The target is V-type ATP synthase subunit F from Candidatus Nanohaloarchaea.

Target sequence: MRSIATLGTKDFNLGFKLAGVDKTYTDTSEFEQILDEGRHGILVVQGDTYQELPGRLRERADSSAEPVVVPLSEEAESERLDRKIKQAIGTDITE

Starting antibody Fv, with heavy (HC) and light (LC) chains each numbered sequentially: VH: EVQLVESGAEVKKPGASVKVSCKASGYLFTGYFITWVRQAPGQGLEWMGWILADFDVANYAQRLQGRVTMTTDTSTSTAYMELRSLRSDDTAVYYCARLNIFGGGKPGVAFDPWGQGTLVTVSS VL: DIQMTQSPSSLSASVGDRVTITCRASQSIFKFLNWYQQKPGKAPKLLISAYNSRQSGVPSRFSGSGSGTDFTLTISSLQPDDFATYYCQQVGQVPYTFGQGTKLEIK

Folding the sequences together gives this model.
């Protein structure tokens, strides 16, 4: 079972803590270190926080396998999320 | 319109397993939590756990650890709950629901919508 | 685990009455409490989240209050459609737990 962590505002993270996700981050300056360390299977990132990342870091996040970086918002990120899943499981091969 | 539609009623013998399906429509399935709650006849509600769709991340109620497995299939937008080693006191209506996490001005968790429920009867 | 105790277990009231249902948590859950309505043969329906936030489409006669360990659901003027069993639910920590329910019957 994969470990999960979150990156976002205190209120965003609190919602996940109520669901039992204990490891949370608020500081985007830690993002590159989180990717470098690879301590988590999945990193869920609040959509607004993700959009504010430098383009180089977003590209790095898009190719990351550990953690798989999942930007989350109600609407604007749905197509990106689908693409990220296809990348992570290699479904570009549809069989 | 967001909907969750569950599989039909099941009758099982003690020691068997049951797998209930929950098909989602009206929203992007991947990235949302699906939770399961059961209700024994004439009794209250018991939370069983949740799964984050498509990411192999689940949290099971400790009382059910080792007997329950939750999975998803994103190609069909369907969540599954399997309960093994069934006993007569597992007889209940099994509900799936979407678990919503609110992080704005009023943080919280709530279940909405719910599936229609699946009656599982365990009898010898 | 956090135990949720509802009071009363059942009650009878007349159309137009003000109805109050209470829910007590065994430890503080801050404001992380929901209320659900369940009619016979149906799934629960979310009425109120985050102790006092009405779900879209829920009549304004339903209101929630409280904090910490003591919470209240109030129906200001009971209507025939309000016959149901009501459950509180804490979501302050897993495992999420429900009250035992309050069955509301019309006299």

All structures and binding effects described here are computed predictions, not experimental measurements.

## Design 1

For HC F102Q + LC F32V, predicted binding is greatly weakened relative to the starting design. LC F32 originally rests against target L14 and L18, while HC F102 grazes target D11 and G15. The variant cannot be placed reliably on the target. Removing aromatic rings beside this largely nonpolar helix is a plausible cause, although the two changes cannot be separated.

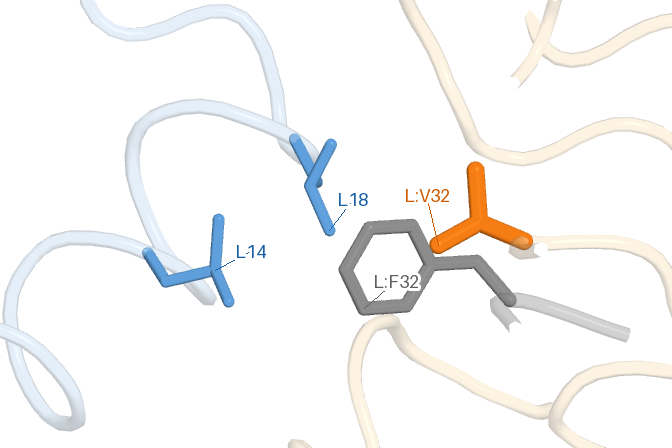
LC F32V with target L14 and L18, showing the old side chain in gray, the new one in orange and target residues in blue. Here and below, any dashes link polar atoms that lie close in one sampled model; the text goes by what most predictions agree on, which may be fewer bonds.

## Design 2

The modeled complex suggests that HC L28G + HC D54N, versus the starting design, does little to change binding. HC L28 only brushes target L81, and glycine keeps no stable contact. Neither aspartate nor asparagine at HC 54 engages the target consistently. The pose shifts, but these side chains appear to contribute little, and the starting design is retained.

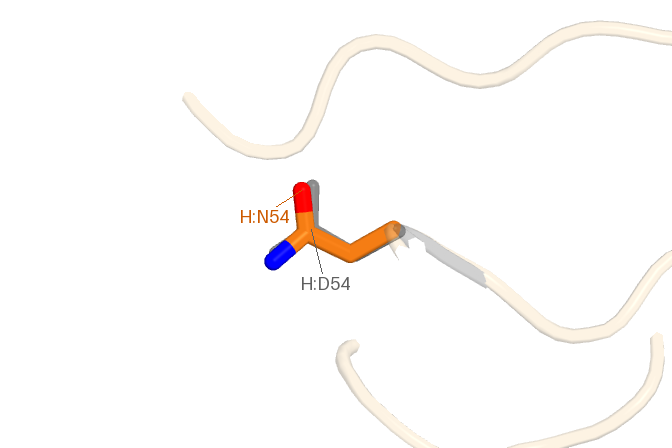
HC D54N, with the old binder overlaid on the new pose and no target residue near enough to draw.

## Design 3

What HC D56Y + LC F32L produces is much weaker predicted binding. HC D56 lies at the edge of target M1 and R2 beforehand, and no dependable pose emerges afterward. Leucine keeps LC 32 hydrophobic, so the helix bearing target L18 may prefer a flat ring there, but the bulky tyrosine at HC 56 could equally be responsible.

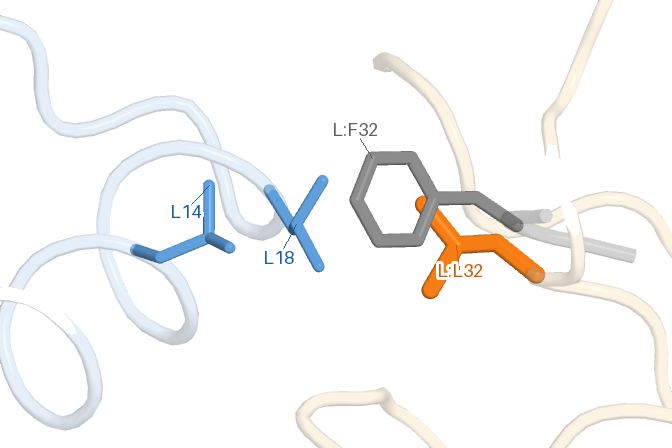
LC F32L with target L14 and L18.

## Design 4

HC Y32M + HC A58P + HC F102L + LC F32E seems to hurt predicted binding severely. HC Y32 has no stable contact to lose and HC F102 only marginal ones, but HC A58 lies against target M1 and LC F32 against target L14 and L18. The variant's placement is uncertain. Glutamate would bring a charge to those leucines, and proline could distort CDR-H2.

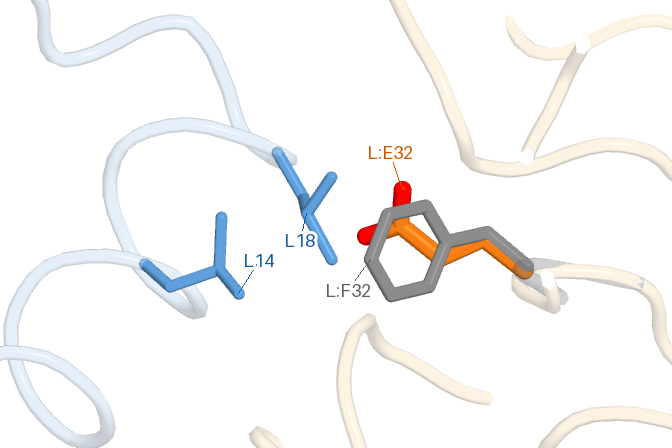
LC F32E with target L14 and L18, the variant overlaid on the earlier pose.

## Design 5

With HC F55N + HC N59S + HC I101V + LC V91H, modeled binding is much weaker than in the best design so far. Before the changes, HC F55 covers target I42, V68 and V70, and HC I101 sits on target G15 and F16. HC N59 and LC V91 make only glancing contacts. No reliable complex results. A small polar asparagine probably suits the hydrophobic patch poorly, and valine shortens the reach of HC 101.

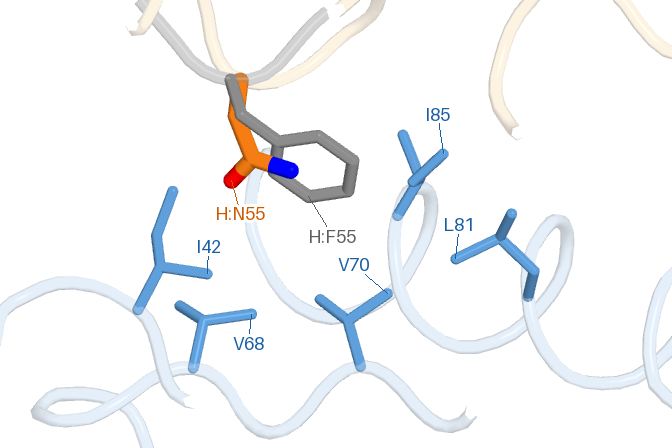
HC F55N with target I42, V68, V70, L81 and I85, the variant overlaid on the earlier pose.

## Design 6

Modeling suggests that HC L28D + LC G92R loosens binding versus the best design so far. The original residues only skim target L81 and L18, respectively, and the variant has no well-defined pose. Since HC 28 tolerates glycine in design 2, losing leucine is an unlikely cause. The new charges are more suspect, particularly a long arginine near target L18.

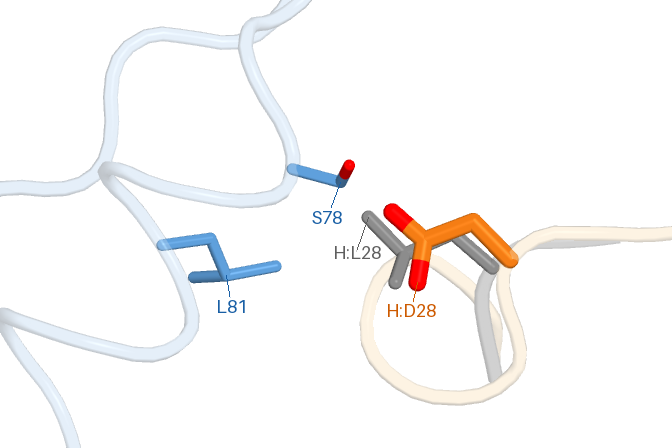
HC L28D with target S78 and L81.

## Design 7

HC D56T + HC F102L + LC V94W + LC Y96G produces far weaker computed binding. LC Y96 originally hydrogen-bonds to the backbone of target L18, and LC V94 nestles against target A19, whereas both HC residues are peripheral. The new contacts cannot be established. Glycine cannot supply the tyrosine hydroxyl, and tryptophan may be too large for the space beside target A19.

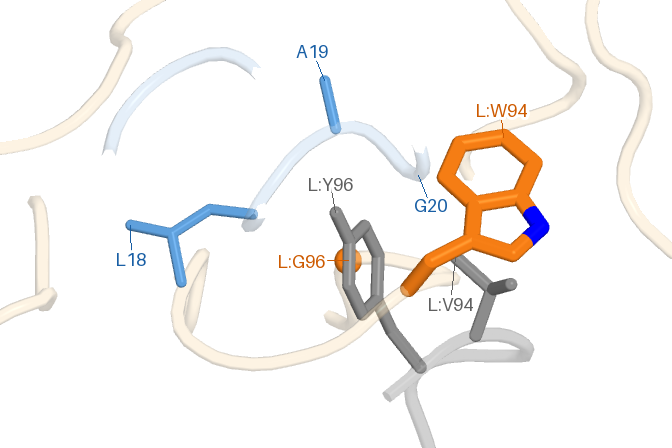
LC V94W + LC Y96G with target L18, A19 and G20.

## Design 8

HC T30L + HC V57E + HC I101N + HC G103H appears, in the prediction, to harm binding greatly. HC V57 starts against target R2, I4 and I42, and HC I101 against target G15 and F16. HC G103 grazes target D11 and F12, and HC T30 has no lasting contact. The variant finds no convincing position, plausibly because polar groups replace two hydrophobic anchors, even though glutamate might pair with target R2.

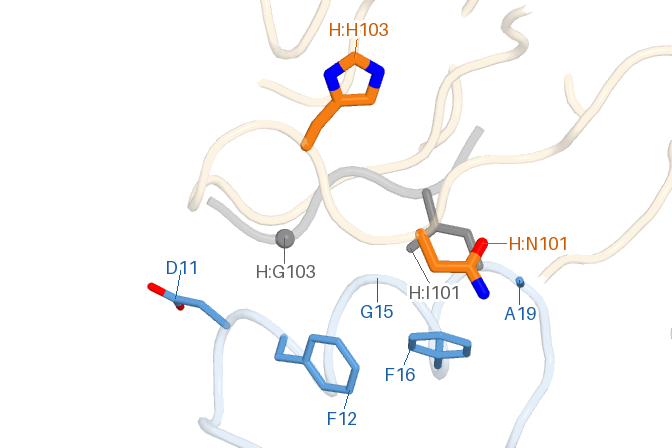
HC I101N + HC G103H with target D11, F12, G15, F16 and A19.

## Design 9

For HC L52F + HC L99Q, predicted binding is improved relative to the best design so far. Where HC L52 scarcely reaches target I4, phenylalanine presses against target I4 and V44. HC Q99 lightly meets target A19, a contact leucine lacks, and HC F33 now also rests on that alanine. The larger ring probably covers the hydrophobic strands more fully, though its effect is not isolated. Both changes are carried forward.

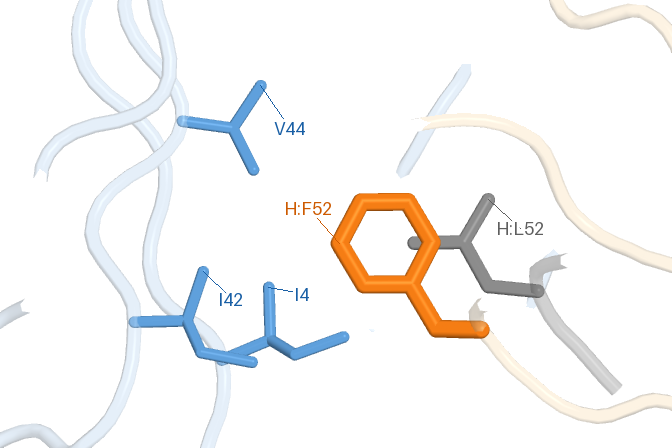
HC L52F with target I4, I42 and V44.

## Design 10

The model suggests that HC N100F + HC I101A + LC G92H + LC V94I, versus design 9, greatly loosens binding. HC I101 and LC V94 previously sit along the target helix at G15, F16 and A19, while LC G92 skims target L18 and HC N100 has no consistent contact. The new pose is unresolved. Alanine removes much of a hydrophobic anchor, and the three larger residues may crowd the loops.

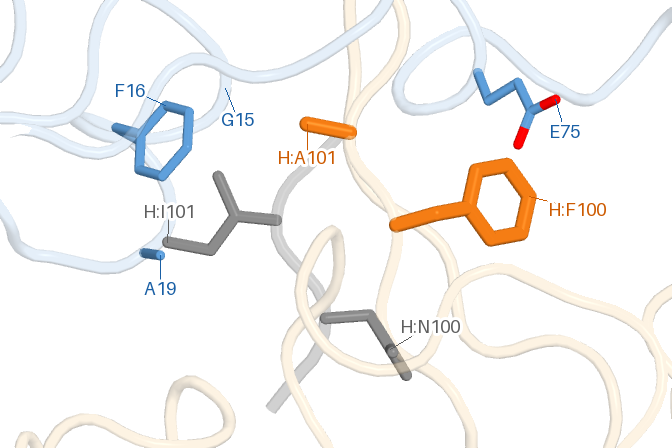
HC I101A + HC N100F with target G15, F16, A19 and E75.

## Design 11

What HC F102R + LC F32I yields is weaker modeled binding. In a shifted pose, arginine loses the light contacts of HC F102 with target D11 and G15 and finds no stable partner. LC I32 keeps target L18 but not L14. HC N59 gains a hydrogen bond to the backbone of target A19, apparently too little to offset replacing the two rings.

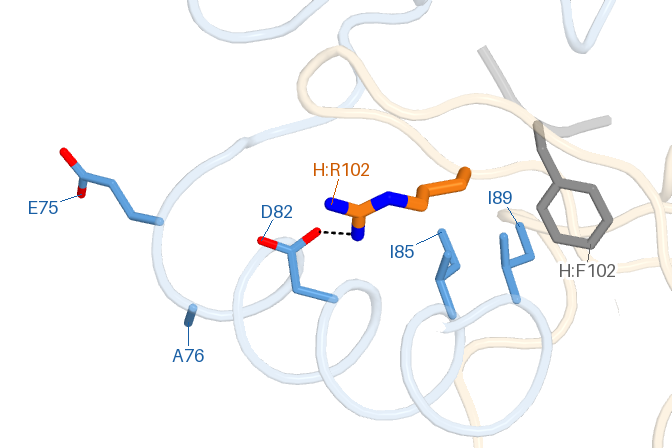
HC F102R with target E75, A76, D82, I85 and I89.

## Design 12

HC Y32A + LC Y96M seems to hurt computed binding badly. In design 9, LC Y96 both leans on target L18 and hydrogen-bonds to its backbone, while HC Y32 has no persistent contact. The variant cannot be positioned with confidence. As in design 7, losing the LC tyrosine is a likely cause, although HC Y32 could matter for loop shape.

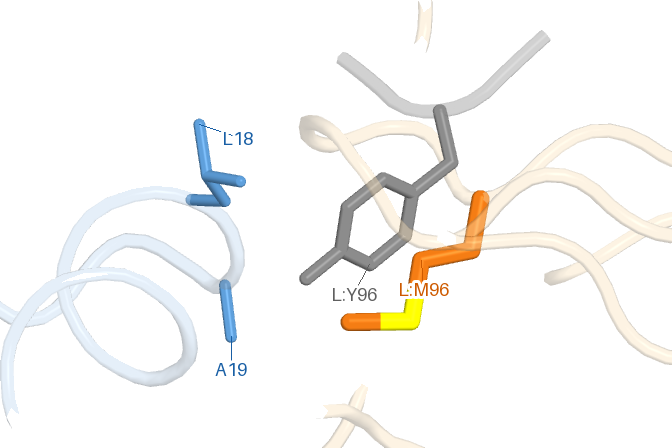
LC Y96M with target L18 and A19.

## Design 13

With HC G31N + HC F52L + HC I101L + HC G103Y, predicted binding is essentially unchanged relative to the best design so far. The pose moves, leaving HC L52 only brushing target V44 and HC L101 on target F16 but off G15. HC Y103 loses the backbone hydrogen bond that glycine makes with target F12 in design 9, and HC V57 releases target R2.

In exchange, HC N31 settles onto target L72 and hydrogen-bonds to the backbone of target S73, HC N59 bonds to the backbone of target A19, and HC F102 meets target F12. Gains and losses seem to cancel, and design 9 is retained.

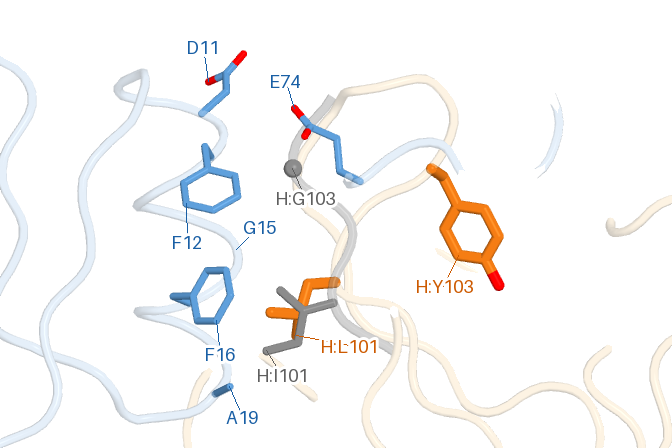
HC I101L + HC G103Y with target D11, F12, G15, F16, A19 and E74.

## Design 14

The modeled complex suggests that HC L28N + HC F55Y + LC F32Y + LC G92L, versus design 9, greatly tightens binding. HC Y55 keeps target I42 and V70 but leaves V68, and LC Y32 keeps target L18 but leaves L14. LC 92 still only grazes target L18, and HC 28 remains disengaged.

These local contacts do not explain the gain, which may come from a shift in pose. HC D56 now forms a backbone-to-backbone hydrogen bond with target R2, HC A58 rests on target M1, and HC F102 lies against target F12. No single change can be credited, and all four are carried forward.

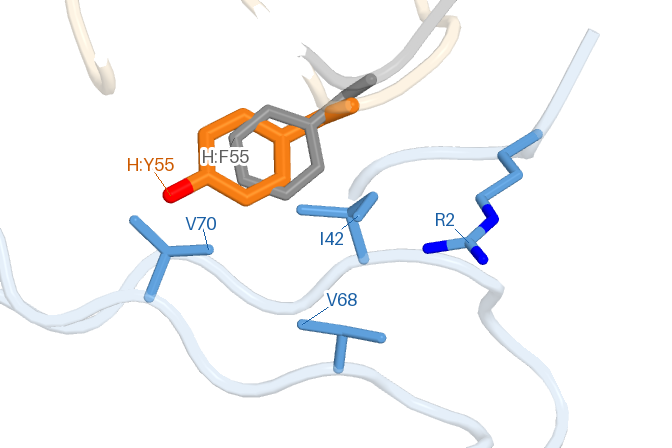
HC F55Y with target R2, I42, V68 and V70.

## Design 15

HC G31N + HC A110S seems to matter little for predicted binding compared with design 14. Asparagine turns a glancing contact with target L72 into a close one, while HC 110 has no stable target contact before or after. The added contact brings no evident benefit, and neither change is kept.

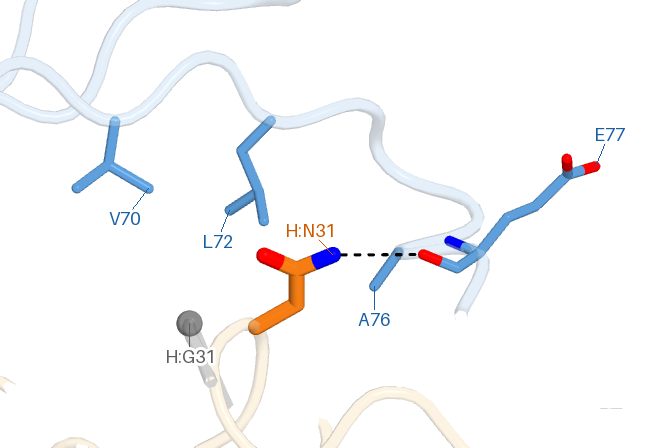
HC G31N with target V70, L72, A76 and E77, the old binder overlaid on the new pose.

## Final design and target preferences

Design 14 is the best overall, with a confidently modeled interface and far stronger predicted binding than the starting design. It carries HC L28N + HC L52F + HC F55Y + HC L99Q + LC F32Y + LC G92L.

Final sequence: VH: EVQLVESGAEVKKPGASVKVSCKASGYNFTGYFITWVRQAPGQGLEWMGWIFADYDVANYAQRLQGRVTMTTDTSTSTAYMELRSLRSDDTAVYYCARQNIFGGGKPGVAFDPWGQGTLVTVSS VL: DIQMTQSPSSLSASVGDRVTITCRASQSIFKYLNWYQQKPGKAPKLLISAYNSRQSGVPSRFSGSGSGTDFTLTISSLQPDDFATYYCQQVLQVPYTFGQGTKLEIK

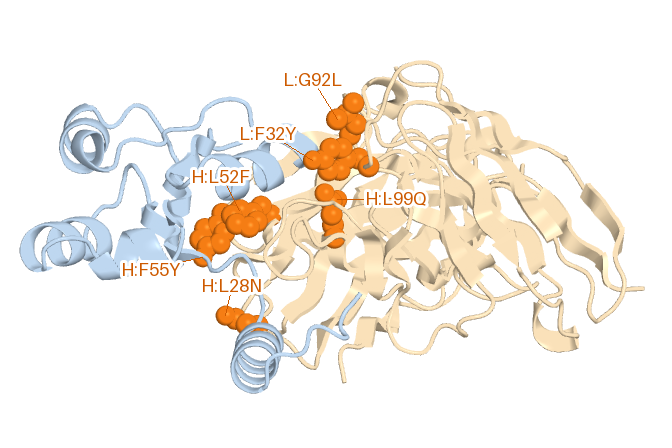
The final complex, with the target in pale blue, the binder in pale orange and side chains that differ from the start as orange spheres.

The predictions favor hydrophobic coverage of two target surfaces. On the strands, they favor aromatic residues at HC 52, against target I4 and V44, and at HC 55, against target I42 and V70. Small nonpolar HC V57 and A58, together with HC Y60 and the backbone of HC D56, hold the target's N-terminus.

On the helix, they favor a large aliphatic residue at HC 101 over target G15 and F16, phenylalanine at HC 102 by target F12, and an aromatic residue at LC 32 on target L18. LC Y96 and HC W50 hydrogen-bond to the backbones of target L18 and A19, respectively, supported by nonpolar HC F33, P107 and V109 and LC V94.

The predictions disfavor removing the rings at LC 32, LC 96, HC 55 or HC 102, shrinking HC 101, and placing charges against the hydrophobic patches. Because every design combines changes, these preferences remain inferences from groups of changes.